# Side-chain swaps in a minibinder against a DUF3140 protein

The target is a DUF3140 domain-containing protein from Actinomycetes.

Target sequence: MAESHVSDELWEEFHAVVNMTSRELADWMVVEASDGGTAVAPDSPELEVGEQVVQILGKRRTDLTPDDIDTMRHVVEQVRTVRGDEPEPEAYDDDVRRMLMSFGHDPLKPAEA

Starting minibinder: SRRAREDAAIAEEARRKIARYAKNAKTAKELNKVFQRMRRMYKGDPQAFKVFLKVFFEFLVAR

A model of the two together, with the target as the first chain:
Amino acid sequence: MAESHVSDELWEEFHAVVNMTSRELADWMVVEASDGGTAVAPDSPELEVGEQVVQILGKRRTDLTPDDIDTMRHVVEQVRTVRGDEPEPEAYDDDVRRMLMSFGHDPLKPAEA
Amino acid sequence: SRRAREDAAIAEEARRKIARYAKNAKTAKELNKVFQRMRRMYKGDPQAFKVFLKVFFEFLVAR
Repeated sequence: MAESHVSDELWEEFHAVVNMTSRELADWMVVEASDGGTAVAPDSPELEVGEQVVQILGKRRTDLTPDDIDTMRHVVEQVRTVRGDEPEPEAYDDDVRRMLMSFGHDPLKPAEA
Repeated sequence: SRRAREDAAIAEEARRKIARYAKNAKTAKELNKVFQRMRRMYKGDPQAFKVFLKVFFEFLVAR
């Protein structure tokens, strides 16, 4: 990256895609890590990405590092890859929803509060 | 166990298909087409679909 601050476009895309608050995502990851002893392994890639997103959500825009910006770009691309451009009926699939929530995206959450 | 062996075989096949279908896929739109194509392949087989999703997630994270 030539510069360390995030573009307006990426900033807006990230926050449109990541529709869970840092508190909601952190709470989700605790549940996911501890759910029934059959939970996702603690070292899983799912928990690493979620943790990075929680950290980003807790920073001021001016404090984002180049690594944070790379993570934001990858998260946007990964969510768009799984969801595509349109809501899908299979967004009710619990496994797909859990995967998306690991990126901070809950497909069943309404666009407005 | 037998379930673990069956899941491992499904996972191996999923990895091969992802590598084949996503060989030239570079954008999120292209990768979404691969994802949707493979979701259709697992229609009616929810256990295979769960295994595929885990493999696909690993593929996305490893990129």

All structures and binding effects described here are computed predictions rather than measurements.

1. Problem: Label N32Q/L60H, in binder helices 2 and 3, as a predicted gain, loss or neutral change in binding. Solution: A large loss. In the starting design, which remains the parent, Asn32 hydrogen-bonds to the backbone of target Thr81, and Leu60 rests against target Gln78 and Thr81. The mutant has no reliably modelled binding position, and the effects of its two swaps cannot be separated.

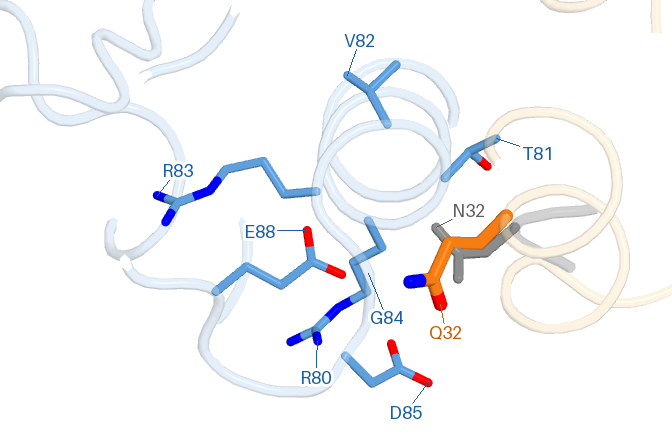
N32Q near target Thr81 and Gly84, with the old side chain gray, the new one orange and target residues blue. Only one of the repeated predictions is pictured each time, with dashes for its possible hydrogen bonds; the discussion ignores those that don't recur across predictions.

2. Problem: Which better describes L60V, in helix 3: a stronger predicted binder than the parent, or a weaker one? Solution: A weaker one. Valine touches target Glu77 and Gln78, but gives up leucine's contact with target Thr81 and the backbone hydrogen bond to Gln78. Binder Phe57 picks up Gln78 while losing target Glu46. The shorter side chain may make the helix settle differently.

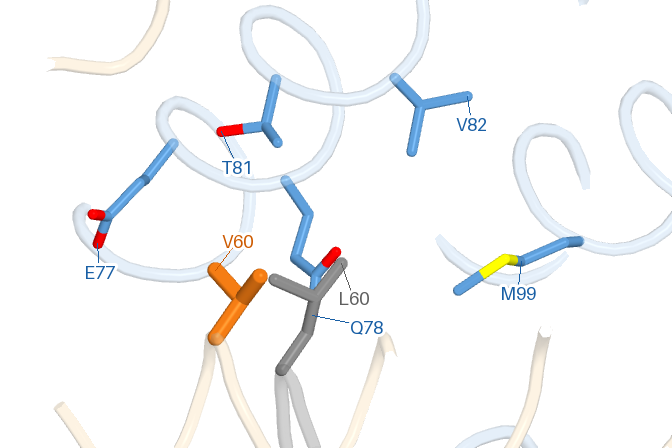
L60V with target Glu77, Gln78 and Thr81.

3. Problem: Would dropping K29E, in helix 2, mean missing a better binder? Solution: No, it is predicted to bind about the same, and the parent stays. Binder Lys29 forms a salt bridge with target Asp85, whereas glutamate finds no lasting partner. Since even charge reversal is tolerated, that bridge probably contributes little.

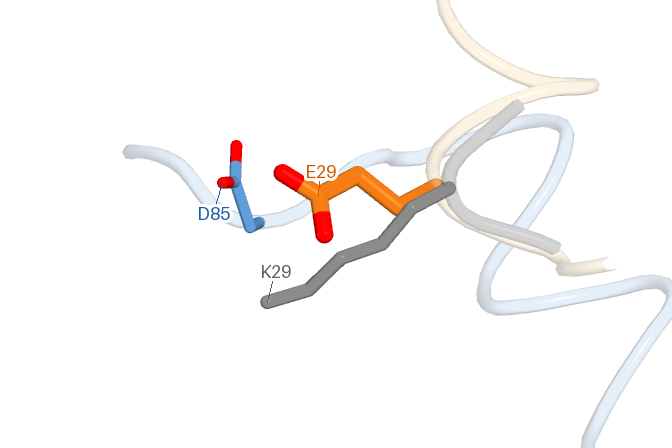
K29E with target Asp85.

4. Problem: In short, what is the expected effect of N32Q/F57M, in helices 2 and 3? Solution: It is expected to diminish binding greatly. The parent's Phe57 lies against target Pro45, Glu46, Met99 and Phe103, a largely nonpolar patch, while its Asn32 bonds to the target backbone. No dependable complex emerges for the mutant. N32Q also appears in the first mutant, which makes it suspect, but it is never tested alone.

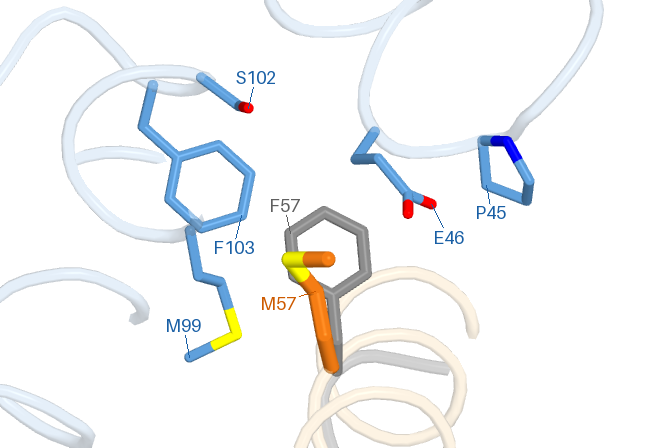
F57M among target Pro45, Glu46, Met99 and Phe103.

5. Problem: Tell me if F35H, in helix 2, compromises predicted binding. Solution: Yes, severely. Binder Phe35 presses against target Val82, and with histidine there the binder's placement becomes uncertain. A smaller, more polar ring is probably a poor partner for valine's methyl groups.

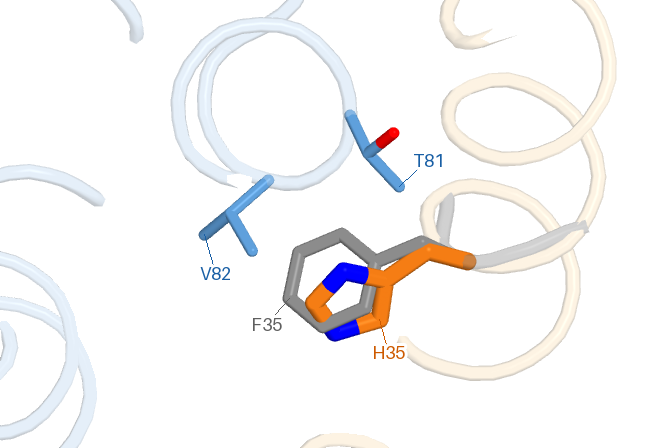
F35H overlaid on the parent's pose, beside target Thr81 and Val82.

6. Problem: Label N32E, in helix 2, as a gain, loss or neutral for modelled binding. Solution: A loss. Binder Asn32 fits against target Thr81 and Gly84 and hydrogen-bonds to the Thr81 backbone. The mutant's geometry is too uncertain to read. Glutamate is longer, charged and unable to donate a side-chain hydrogen bond, so it plausibly suits this close approach less well.

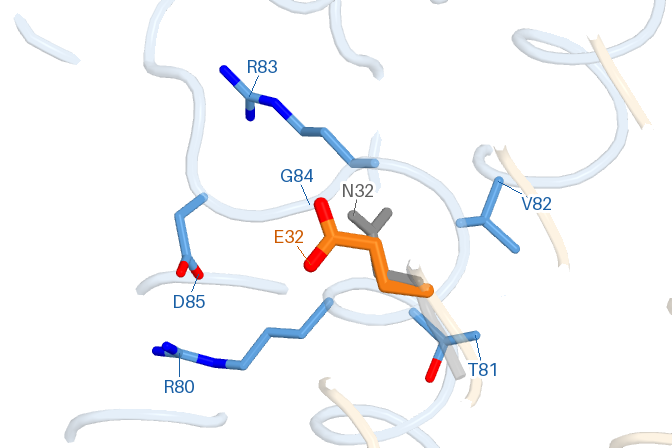
N32E along the target stretch from Arg80 to Asp85.

7. Problem: Is R39Y, in helix 2, predicted to be a stronger binder than the parent, or a weaker one? Solution: Neither; it is about equivalent and is not carried forward. Binder Arg39 makes a salt bridge with target Glu90 and a hydrogen bond to its backbone. Tyrosine instead leans on target Val96, while binder Lys50 gains a salt bridge with target Asp95. The new contacts may offset the lost ones.

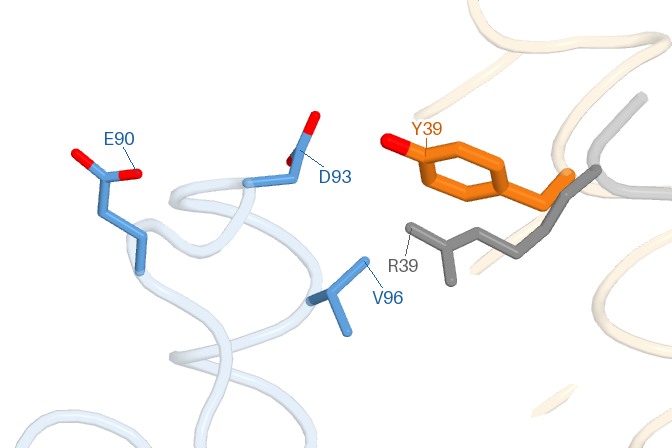
R39Y with target Glu90, Asp93 and Val96.

8. Problem: If I leave out A28G/L53D, in helices 2 and 3, do I miss a better binder? Solution: No, predicted binding declines sharply. The parent's Ala28 touches target Arg80, and its Leu53 sits against target Asp95 and Val96; the mutant cannot be placed reliably. Glycine tends to loosen helices, and aspartate would bring a negative charge beside target Asp95. Either or both could be responsible.

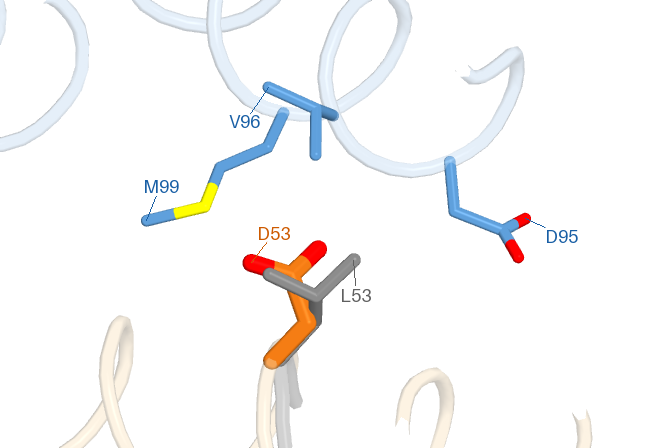
L53D overlaid on the parent's pose, with target Asp95, Val96 and Met99.

9. Problem: What effect on binding should I expect from F56L/F57K, both in helix 3? Solution: Binding is expected to fall greatly. Binder Phe56 normally covers target Thr81, and binder Phe57 the patch around target Met99 and Phe103. Without these rings, no convincing arrangement is found. Burying lysine's charge in that patch would probably be costly, though neither swap is isolated.

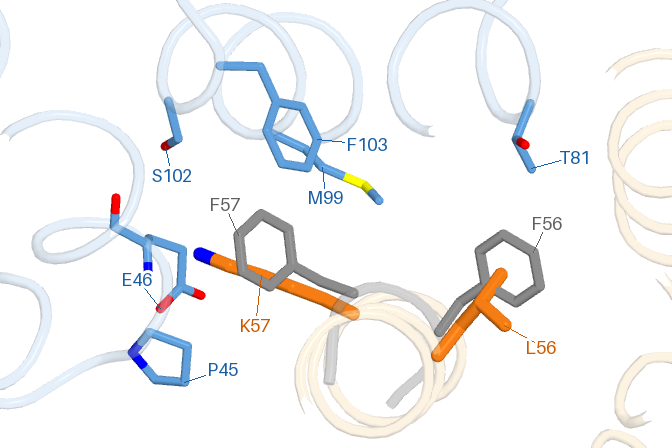
F56L/F57K overlaid on the parent's pose, with target Thr81, Met99 and Phe103.

10. Problem: Does A28L, in helix 2, compromise computed binding? Solution: Yes, it does. Leucine keeps alanine's contact with target Arg80 and also reaches target Glu77. However, binder Leu31 loses target Thr81, binder Val61 loses target Pro45, and binder Leu60 loses its backbone hydrogen bond to target Gln78. Despite a new bond from binder Gln36 to the backbone of target Val82, the extra bulk seems to disturb the wider fit.

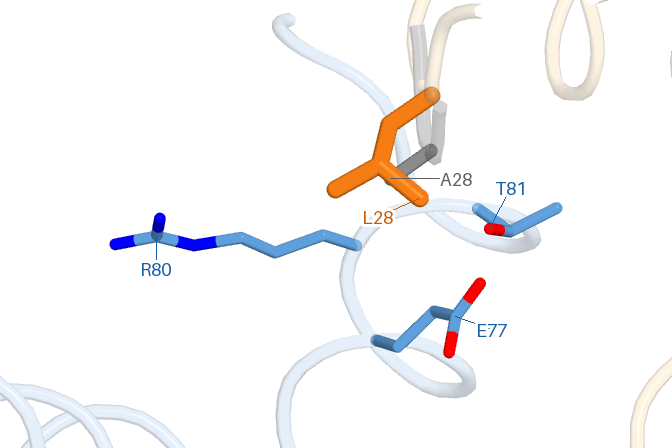
A28L with target Glu77, Arg80 and Thr81.

11. Problem: Classify F35Y, in helix 2, as a predicted gain, loss or neutral change. Solution: A large loss. Tyrosine adds only a hydroxyl to the ring that meets target Val82, yet the complex is no longer well defined. Together with F35H, this suggests a snug, nonpolar site that accepts polar atoms poorly.

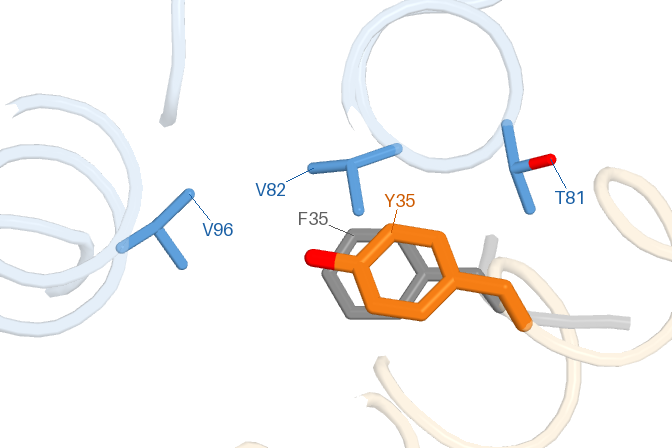
F35Y with target Thr81, Val82 and Val96.

12. Problem: Which better describes R20E, in helix 1: stronger or weaker than the parent in predicted binding? Solution: Stronger, and it becomes the new parent. Neither arginine nor glutamate here keeps in contact with the target, although binder Lys50 gains a salt bridge with target Asp95. That bridge also appears with the neutral R39Y, so the contacts do not clearly explain the gain.

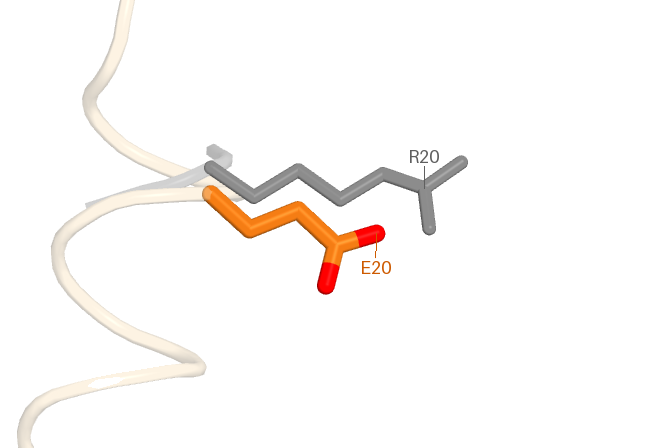
R20E, with no target residue near enough to draw.

13. Problem: Would dropping V61G, near the end of helix 3, mean missing a better binder? Solution: No, modelled binding declines. Valine only grazes target Val49 and Gln78, and glycine only brushes target His74 and Gln78. Elsewhere, binder Phe57 gains target Gln78 and Val82, while binder Ala28, Leu31 and Asn32 lose packing at target Arg80 or Thr81. Glycine may loosen the helix end and shift the binder.

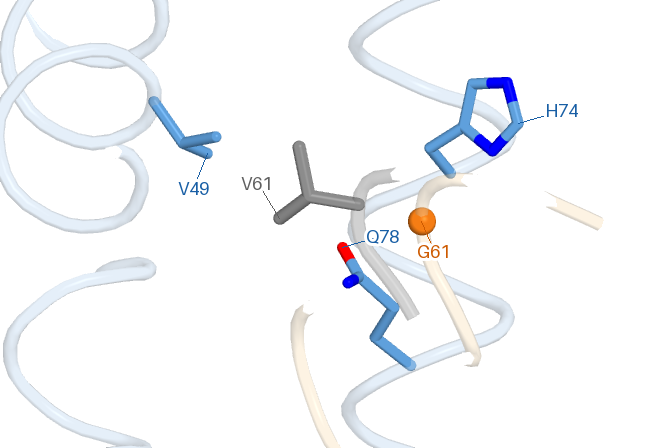
V61G with target Val49, His74 and Gln78.

14. Problem: Briefly, what is the expected effect of L31R/F57N, in helices 2 and 3? Solution: It is expected to weaken binding greatly. Arginine retains leucine's contact with target Thr81. Asparagine hydrogen-bonds to target Glu46 and still touches target Met99, but lacks the ring's contacts with target Pro45, Val49 and Phe103. Binder Arg39 also loses its salt bridge with target Glu90. Reduced nonpolar coverage is a plausible cause, though L31R may contribute.

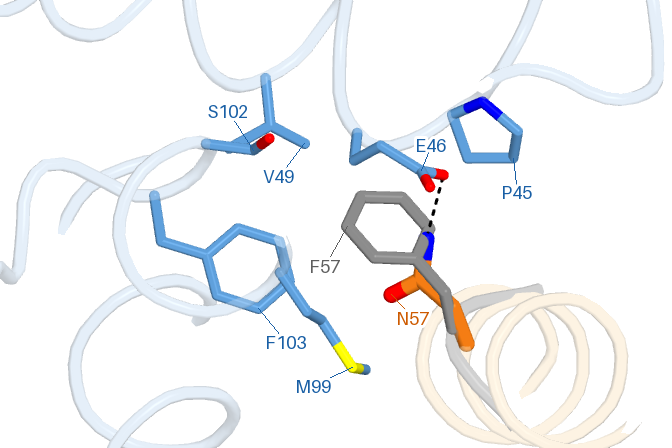
F57N among target Pro45, Glu46, Val49, Met99 and Phe103.

15. Problem: Tell me if Q36H, in helix 2, compromises predicted binding. Solution: Yes, badly. Binder Gln36 only skims target Val82 and Glu90, and histidine skims Val82 alone. The salt bridge between binder Lys50 and target Asp95 disappears, but such modest changes do not account for so large a loss.

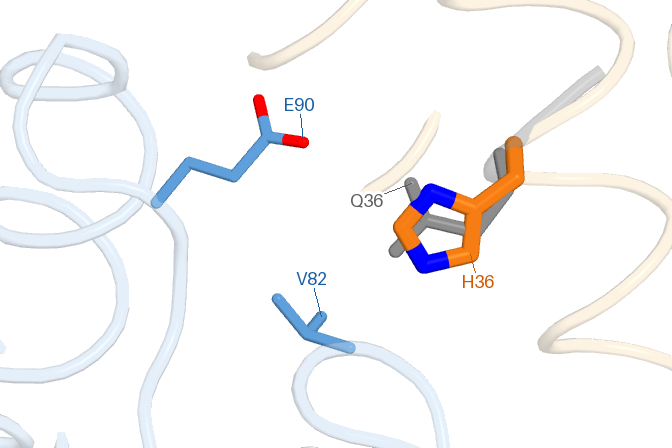
Q36H with target Val82 and Glu90.

16. Problem: Label F35H/Q36M, both in helix 2, as a gain, loss or neutral for computed binding. Solution: A large loss. In this parent, Phe35 contacts target Val82 and Val96, while binder Gln36 hardly reaches the target. The mutant has no trustworthy docked position. F35H alone is very damaging in the earlier parent and may suffice here; Q36M does not rescue it.

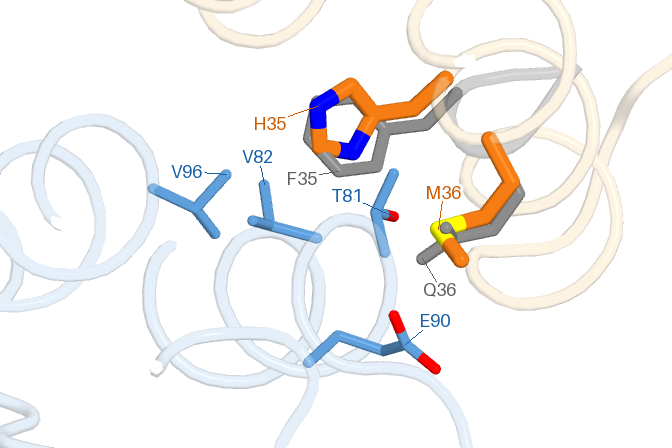
F35H/Q36M overlaid on the parent's pose, with target Val82, Glu90 and Val96.

17. Problem: Is F49Y, in helix 3, a stronger predicted binder than the parent, or a weaker one? Solution: A stronger one, and it joins R20E in the parent. Phenylalanine lies against target Asp95 and Val96; tyrosine lies against target Asp93 and Asp95 and hydrogen-bonds to Asp93. Binder Lys43 gains a salt bridge with that same aspartate, and binder Phe35 and Phe56 reach target Met99. The hydroxyl probably helps here, unlike at position 35, because an acidic partner is available.

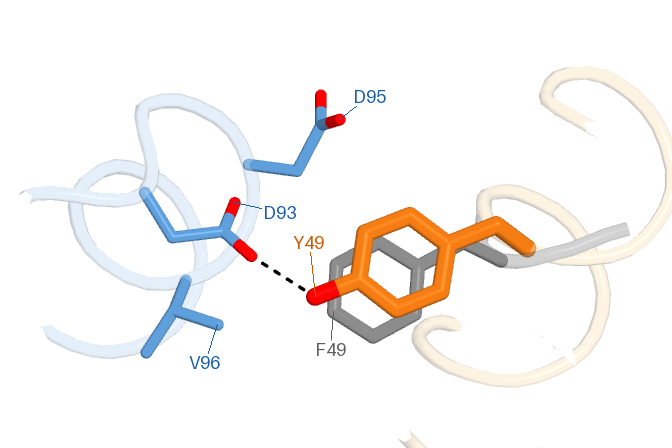
F49Y with target Asp93, Asp95 and Val96.

18. Problem: If I leave out F57H/E58V, both in helix 3, do I miss a better binder? Solution: Yes, it is predicted to bind better, and both swaps enter the parent. Histidine keeps phenylalanine's contacts with target Glu46, Met99 and Phe103, gives up Pro45 and Ser102, and hydrogen-bonds to the Glu46 backbone. Binder Glu58 scarcely meets target Pro45, whereas valine nestles against target Ala41, Pro45 and Glu46. Ala11 and Arg15 of binder helix 1 now engage target Val40. Removing a negative charge near target Glu46 may help, as may the new bond and packing, but neither swap can be credited alone.

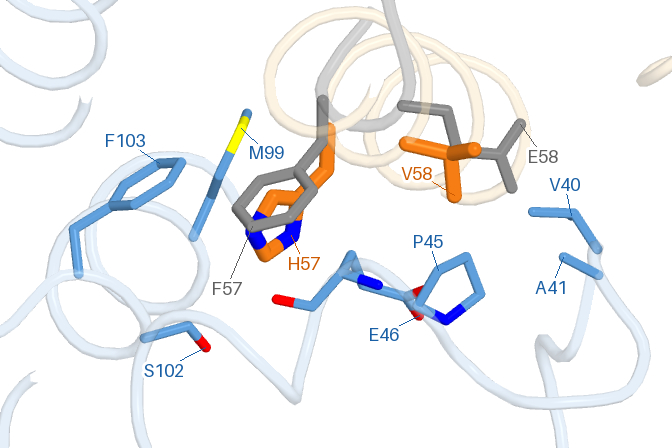
F57H/E58V with target Val40, Ala41, Pro45, Glu46, Met99 and Phe103.

19. Problem: What is the expected effect of F35P, in helix 2, on binding? Solution: It is expected to diminish binding greatly, so the parent stays. Binder Phe35 now spans target Val82 and Met99, and the mutant yields no credible complex. Proline removes the aromatic ring and a backbone hydrogen-bond donor, probably harming both the packing and the helix.

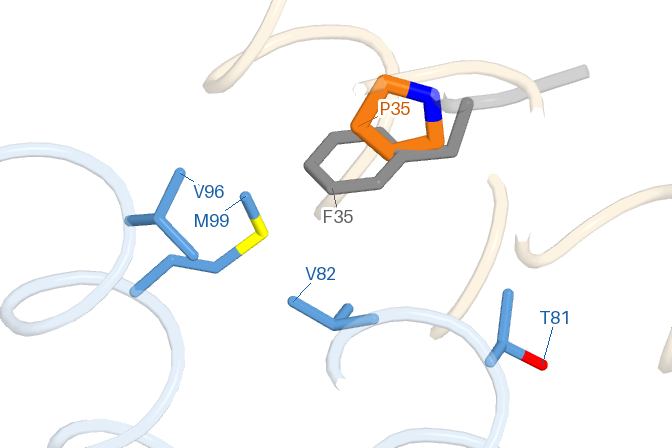
F35P overlaid on the parent's pose, with target Val82, Val96 and Met99.

The best design carries R20E/F49Y/F57H/E58V and is predicted to bind far better than the starting minibinder, with a confidently modelled interface.

Final sequence: SRRAREDAAIAEEARRKIAEYAKNAKTAKELNKVFQRMRRMYKGDPQAYKVFLKVFHVFLVAR

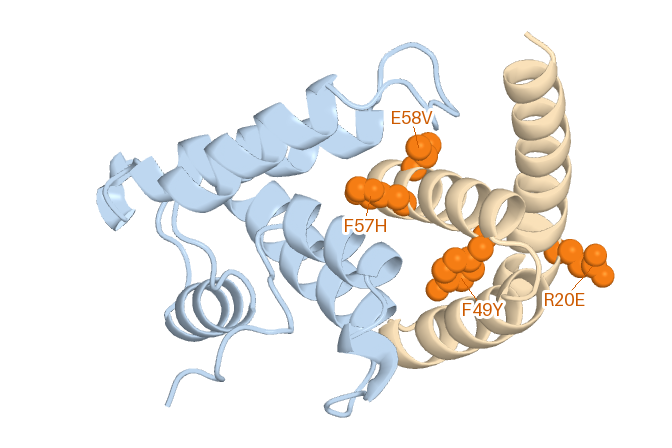
The final complex, with the target pale blue, the binder pale orange and the side chains changed by R20E/F49Y/F57H/E58V as orange spheres.

The predictions favor a nonpolar center built from binder helices 2 and 3. Phenylalanine is preferred at position 35, against target Val82 and Met99, where histidine, tyrosine and proline all fare far worse. Around target Thr81, the favored binder residues are a small Ala28 over leucine, a hydrogen-bonding Asn32 over glutamate, and Leu60 over the shorter valine. Binder Leu31, Leu53 and Phe56 complete this surface and seem worth keeping, although they are changed only in double mutants.

Around that center, the predictions favor polar groups with a partner in reach, such as binder Tyr49 facing target Asp93. At position 57 a ring against target Met99 and Phe103 appears suitable, and the best combination seen is histidine with valine at 58; all evidence there comes from paired swaps. Binder Glu20 and Gln36 are favored for reasons the contacts leave unclear, while the starting salt bridges at positions 29 and 39 appear dispensable. The changes to avoid are polar groups or proline at 35, extra bulk at 28, histidine at 36, glycine at 61 and, more tentatively, charged side chains at 53 or 57.